# Designing a minibinder for a cyclophilin TM1367-like protein

This site asks a binder to cover aromatic surface while accommodating the polar groups around it. Tryptophan and tyrosine side chains lie on the target's strands, alongside charged residues and loops containing proline, glycine and serine. The target is a bacterial cyclophilin TM1367-like domain-containing protein, and the binder is a 67-residue miniprotein that meets it with two helices.

Target sequence: MPTEIVVIVGEMRLAGFLGDSPTAKALAAALPITGKAQLWGEEIYFPVPQVVADLDDTAAVTVNVGDLGYWPSGRAFCIFFGLTPGSVPGEIRPASAVNLVGRLDGDPCCLKLVPAGATVRVERR

Starting binder: NEFDRVLEMYKELKALRAKRKEEYKKKIREEKDPEKKEKLKKEMEETIEAFNNRLEFLEEIMEELLQ

Predicted starting complex, target first:
């Protein structure tokens, strides 16, 4: 059963969900989570050190705009909203494989305005 | 073993940073329009900074794993 969430950055509120994978469930159990935005091109990530997970069956090396990920090497929650420095034509690539843990409901293009260091919060809704 | 996984990722990102830097240098050399050339230089700087920040993030994690 998916967990409905909201991603909050300043005045921005983006609805989404976490899926049912082991990593997604671990993240849902840890909500609310918060951190300072780190930027990797058009990806926001921040550490969630209380959630430790290895790659699971959702692991992916390419992602789509609106995907939510968990990056095991960084113990980080990831929000994908466009091209990353690792991307190639036609494919958005994270720095390394991530677990796909959910999606944002709508168009996340407003996240392009988020500066590094902004507080990001993810809550159940 | 977690330290080894993070270290391997760190090395791979350093290699990718070098590759992207060279790709930008080639695009910049081949671009004839001064305005587009300057835009490419700015993009390269932003890309390299993004790699540097991610590598520093991994350095912090490796430091914590050694404690």
């Amino acid at each position: 059963m998916p967990t409905e969430i909201v991603v909050i950055v300043g005045e921005m509120r983006l609805a989404g969900f976490l899926g049912d994978s082991p990593t997604a469930k671990a993240l849902a159990a840890a909500l609310p989570i918060t951190g300072k935005a780190q930027l990797w091109g058009e990806e926001i990530y921040f550490p969630v050190p209380q959630v430790v997970a290895d790659l699971d069956d959702t692991a992916a090396v390419t992602v789509n705009v609106g995907d939510l990920g968990y990056w095991p090497s960084g113990r980080a929650f990831c929000i994908f909203f466009g091209l990353t420095p690792g991307s190639v034509p036609g494919e958005i690539r994270p720095a390394s494989a991530v677990n796909l843990v959910g999606r944002l409901d709508g168009d996340p293009c407003c996240l392009k305005l988020v500066p590094a260091g902004a507080t990001v919060r993810v809550e159940r809704r | 073993n977690e330290f080894d996984r993070v270290l391997e990722m760190y090395k791979e990102l350093k290699a990718l940073r070098a590759k992207r830097k060279e790709e930008y240098k080639k695009k910049i050399r081949e671009e004839k329009d001064p305005e587009k050339k300057e835009k490419l230089k700015k993009e390269m700087e932003e890309t390299i900074e993004a790699f540097n920040n991610r590598l520093e993030f991994l350095e912090e994690i490796m430091e914590e794993l050694l404690q």

All structures and binding changes here come from computation, not from laboratory measurement. Each design makes one swap in the best design so far and is compared with it.

## F51I

Under F51I, predicted binding to the target is far worse. Binder F51, on helix 2, rests against target W40 and P85, whereas the isoleucine variant cannot be placed reliably. A flat ring may fit here in a way that a shorter, branched side chain cannot.

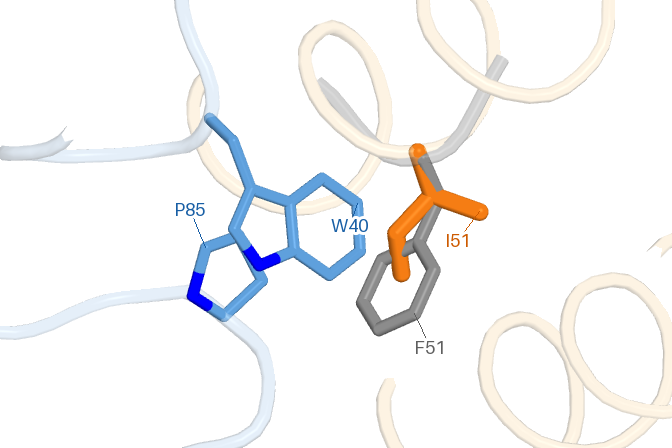
F51I beside target W40 and P85, with the old side chain gray, the new one orange and target residues blue. Dashes in these pictures mark polar contacts in a single prediction; the description keeps to bonds found in a majority of the models.

## R20L

The R20L variant is predicted to bind less strongly. From helix 1, binder R20 hydrogen-bonds to the backbone of target P85, G86 and S87. Leucine has no side-chain donor and only grazes P85, so the lost bonds probably explain the decline.

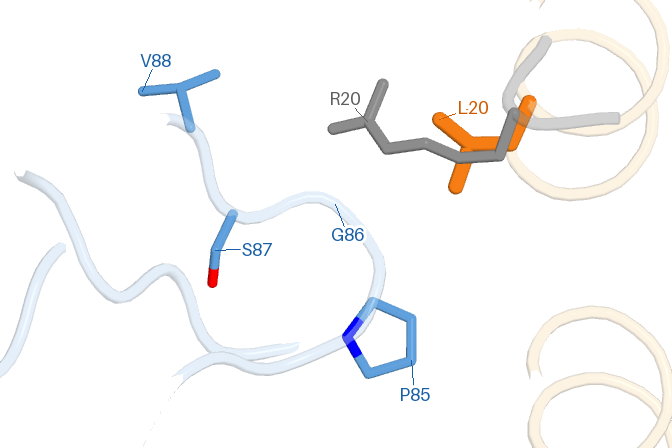
R20L with target P85, G86, S87 and V88.

## R20Q

The modelled interface after R20Q is plausibly less stable. Glutamine can donate hydrogen bonds, yet it merely brushes target G86. Polarity alone seems insufficient without arginine's reach toward the loop backbone.

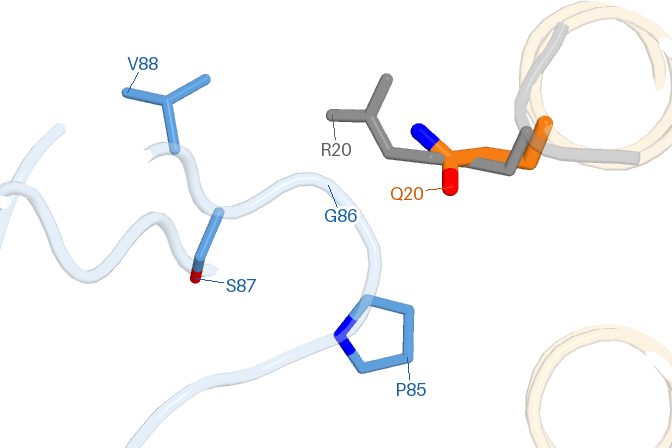
R20Q with target residues P85 to V88.

## R5N

Under R5N, predicted binding is essentially unaffected. Binder R5, on helix 1, forms a salt bridge with target D54, while asparagine makes no lasting contact. The bridge apparently adds little, as is common where water competes for charges. The starting design remains the reference.

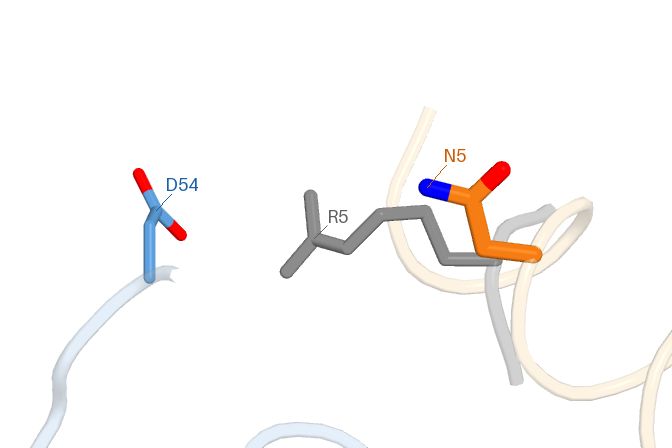
R5N with target D54.

## N53W

The N53W variant is expected to bind less strongly. At this helix 2 position, both asparagine and tryptophan only skim target Y45, and the swap costs binder F57 its contact with target Q38. The large ring may disturb nearby packing while adding little of its own.

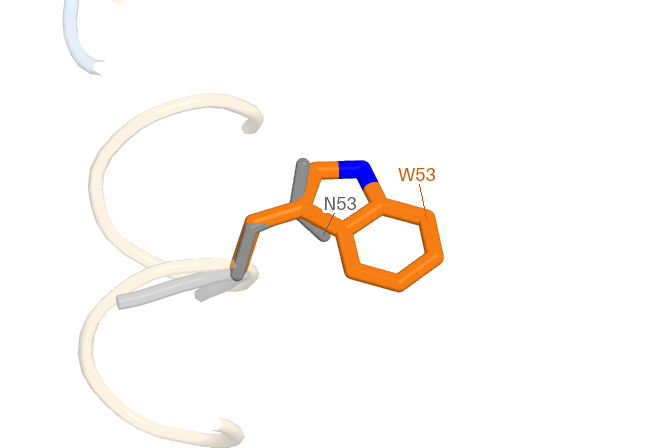
N53W, with no target residue close enough to be drawn.

## F57M

After F57M, the computed interface is plausibly less stable. Binder F57, on helix 2, lies against target Q38, Y45, P47, W71 and G74. Methionine keeps all but Q38, and binder T47 gains contact with target P85. A flexible chain probably matches this aromatic patch less well than a ring.

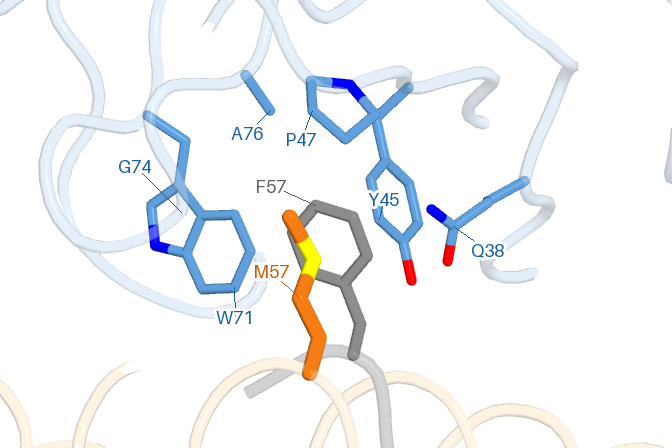
F57M with target Q38, Y45, P47, W71, G74 and A76.

## R20I

Under R20I, modelled binding is worse. Arginine's hydrogen bonds to the target loop give way to a glancing contact with P85. As with leucine, a hydrocarbon side chain seems a poor partner for these backbone groups.

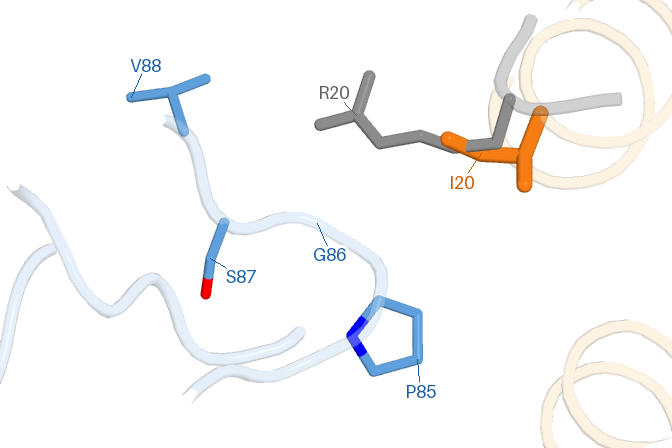
R20I with target residues P85 to V88.

## L13K

The L13K variant is predicted to bind far less strongly. Binder L13, on helix 1, sits against target W40 and A95. Lysine yields no trustworthy bound arrangement, so its contacts are unknown, but burying a charge on this nonpolar surface would likely be costly.

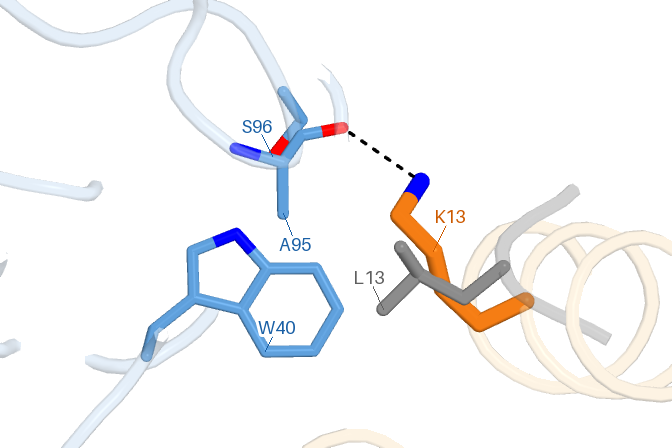
L13K with target W40, A95 and S96.

## R20Y

The predicted interface after R20Y is plausibly less stable. Tyrosine leans on target G86 without reproducing arginine's hydrogen bonds. Binder L13 also loses target A95, and binder F51 loses target P85, suggesting that the disturbance spreads to neighboring packing.

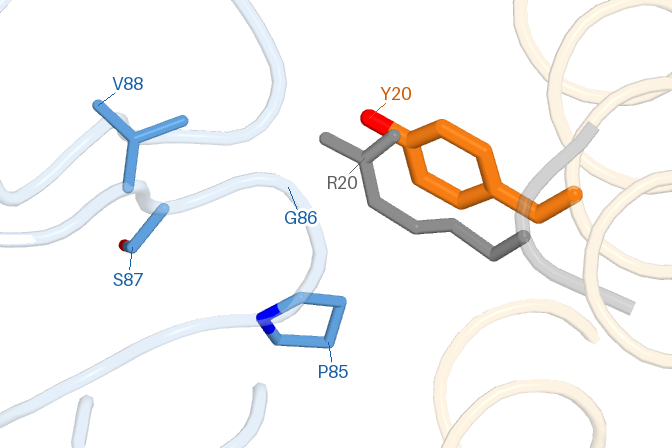
R20Y with target residues P85 to V88.

## L13Q

Under L13Q, computed binding is worse. Glutamine trades leucine's packing against target W40 and A95 for a hydrogen bond to the A95 backbone. Binder R20 loses its bond to target S87, and binder R54 its contact with A95. The new bond apparently cannot repay these losses.

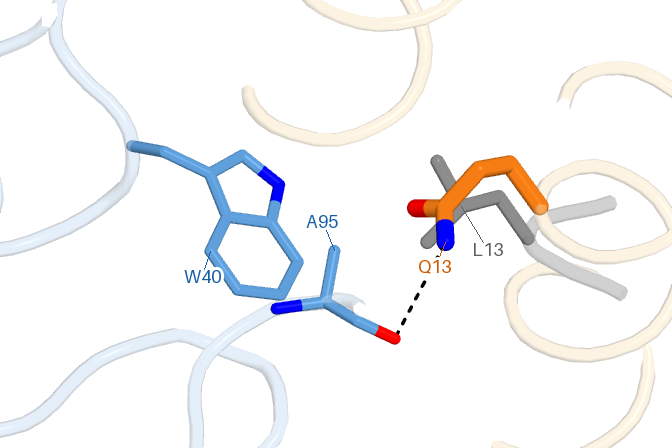
L13Q with target W40 and A95.

## L13W

The L13W variant is expected to bind far less strongly. No dependable model of the complex emerges. Tryptophan is hydrophobic, but it may be too bulky for the space leucine fills beside target W40 and A95.

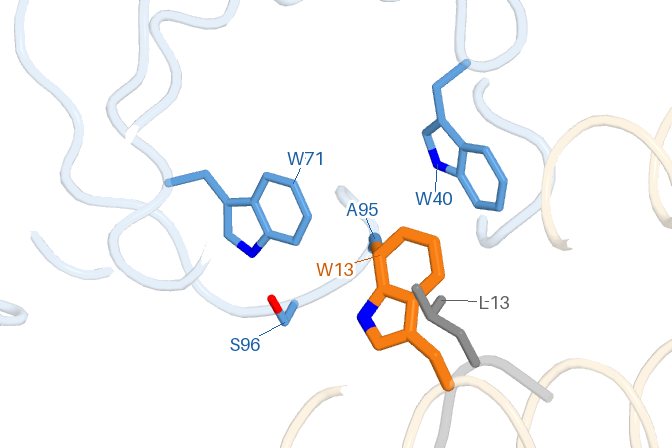
L13W with target W40, W71, A95 and S96.

## F57Y

The modelled interface after F57Y is plausibly far more stable. The ring stays against target Y45, P47, W71 and G74, though not Q38 in this model, and gains a hydrogen bond to the G74 backbone. The added hydroxyl probably anchors a ring that already fits. This becomes the best design so far, and Y57 is carried forward.

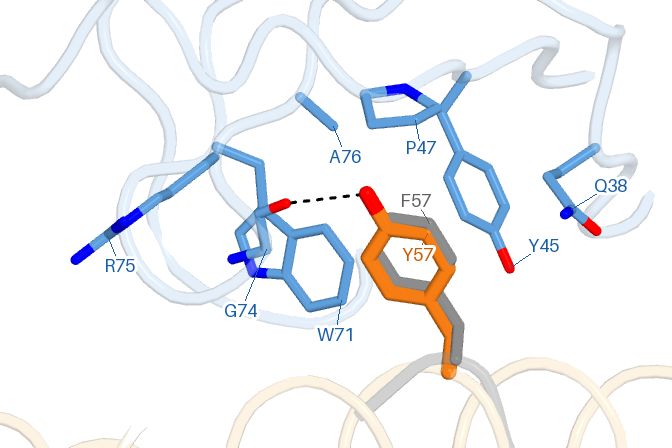
F57Y with target Q38, Y45, P47, W71 and G74 to A76.

## Y57S

Under Y57S, predicted binding is far worse. Serine retains only the contact with target W71, and a new salt bridge from binder E64 to target R75 does not compensate. The hydroxyl seems to need a ring that fills the space and carries it to target G74.

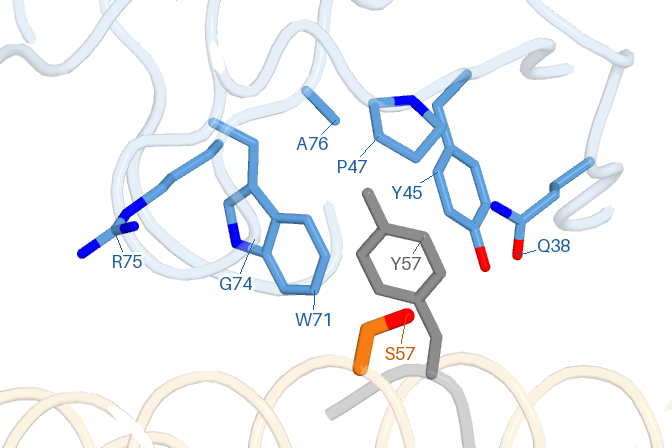
Y57S with target Q38, Y45, P47, W71 and G74 to A76.

## R54P

The R54P variant is predicted to bind less strongly. Binder R54, on helix 2, contacts target W40, Y45, W71 and A95 and pairs with target E43. Proline keeps only W40 and may strain the helix. New contacts from binder A50 to target W40 and P85, and from binder N53 to target Q38, appear insufficient to compensate.

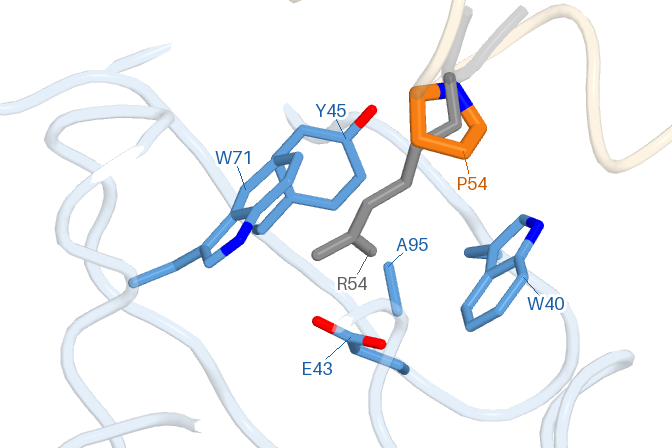
R54P with target W40, E43, Y45, W71 and A95.

## M9A

After M9A, the computed interface is plausibly more stable. Binder M9, on helix 1, presses against target S73 and S96. Alanine hardly reaches them, but binder L13 regains a contact with target W40 that the starting design had. Removing bulk may let the helix settle better. A9 joins Y57 in the best design so far.

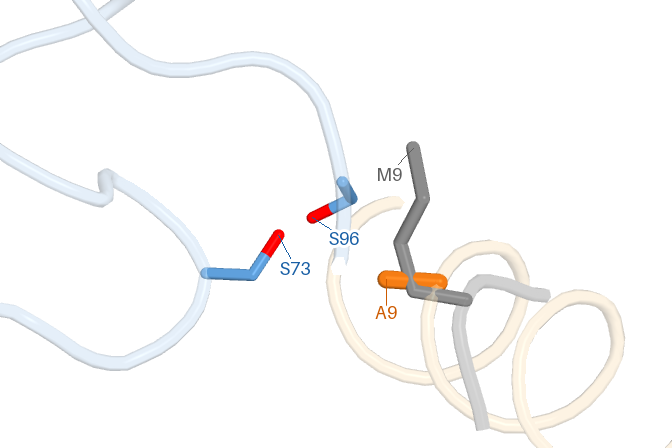
M9A with target S73 and S96.

## R20Y again

Under R20Y, now alongside A9 and Y57, predicted binding is worse. This time tyrosine lies against target G86 and hydrogen-bonds to the G86 and S87 backbone, but the bond to P85 is lost. Arginine's charged, multi-donor tip probably suits the loop better than a hydroxyl does.

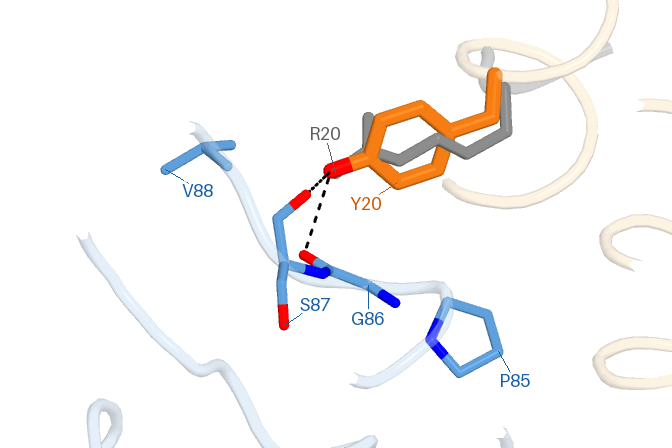
R20Y with target P85, G86, S87 and V88.

## A50I

The A50I variant is expected to bind less strongly. The backbone of binder A50, on helix 2, hydrogen-bonds to target W40. Isoleucine replaces that bond with packing against target W40 and P85, and its bulk may prevent the close approach that the bond needs.

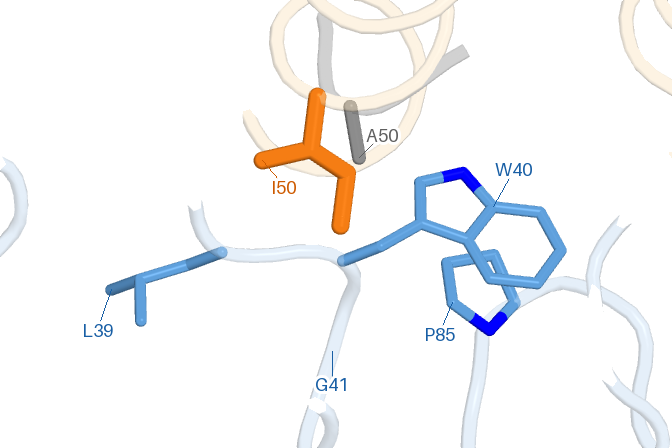
A50I with target L39, W40, G41 and P85.

## F51I again

The modelled interface after F51I is plausibly far less stable in this background too. Isoleucine keeps target W40 but loses P85. Binder L13 also loses target A95, although binder L16 now meets W40. The phenyl ring's span from W40 to P85 looks important.

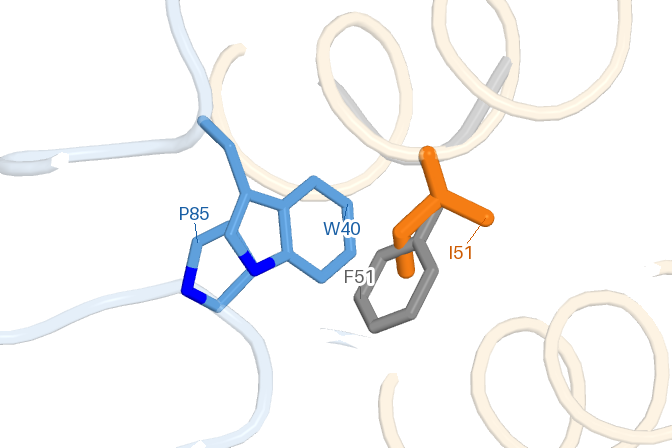
F51I with target W40 and P85.

## Y57P

Under Y57P, computed binding is worse. Proline keeps none of tyrosine's contacts, and binder R20 loses its bond to target G86. Binder I61 and E64 gain contacts with target R75, and binder R5 gains packing against target D54. The contacts do not clearly explain why proline costs less than serine.

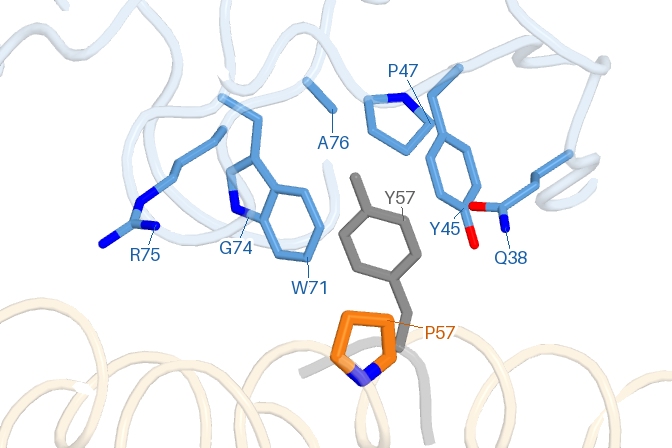
Y57P with target Q38, Y45, P47, W71 and G74 to A76.

## The final design and what the target wants

The best design overall carries M9A and F57Y. It is predicted to bind far better than the start, and its interface is modelled with confidence.

Final binder: NEFDRVLEAYKELKALRAKRKEEYKKKIREEKDPEKKEKLKKEMEETIEAFNNRLEYLEEIMEELLQ

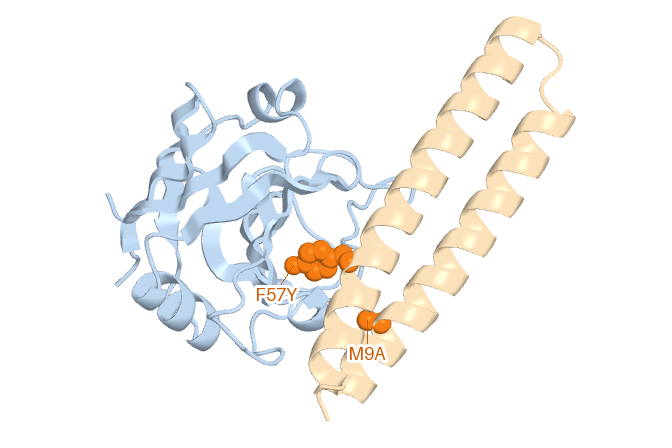
The final complex, with the target pale blue, the binder pale orange and the side chains changed by M9A and F57Y as orange spheres.

The predictions favor aromatic rings on binder helix 2: phenylalanine at 51 against target W40 and P85, and tyrosine at 57, which covers target Y45, P47 and W71 while bonding to the G74 backbone. Between them, binder R54 combines packing with a salt bridge to target E43, although it is compared only with proline.

On helix 1, they favor leucine at 13 against target W40 and A95, and arginine at 20 for the backbone of target P85 to S87. Alanine fares better than the larger side chains compared at binder positions 9 and 50, while the salt bridge from binder R5 appears dispensable.

In the binder, the predictions argue against losing the rings at 51 and 57, placing charged, polar or oversized side chains at 13, replacing arginine at 20, adding bulk at 50 or 53, and putting proline at 54 or 57.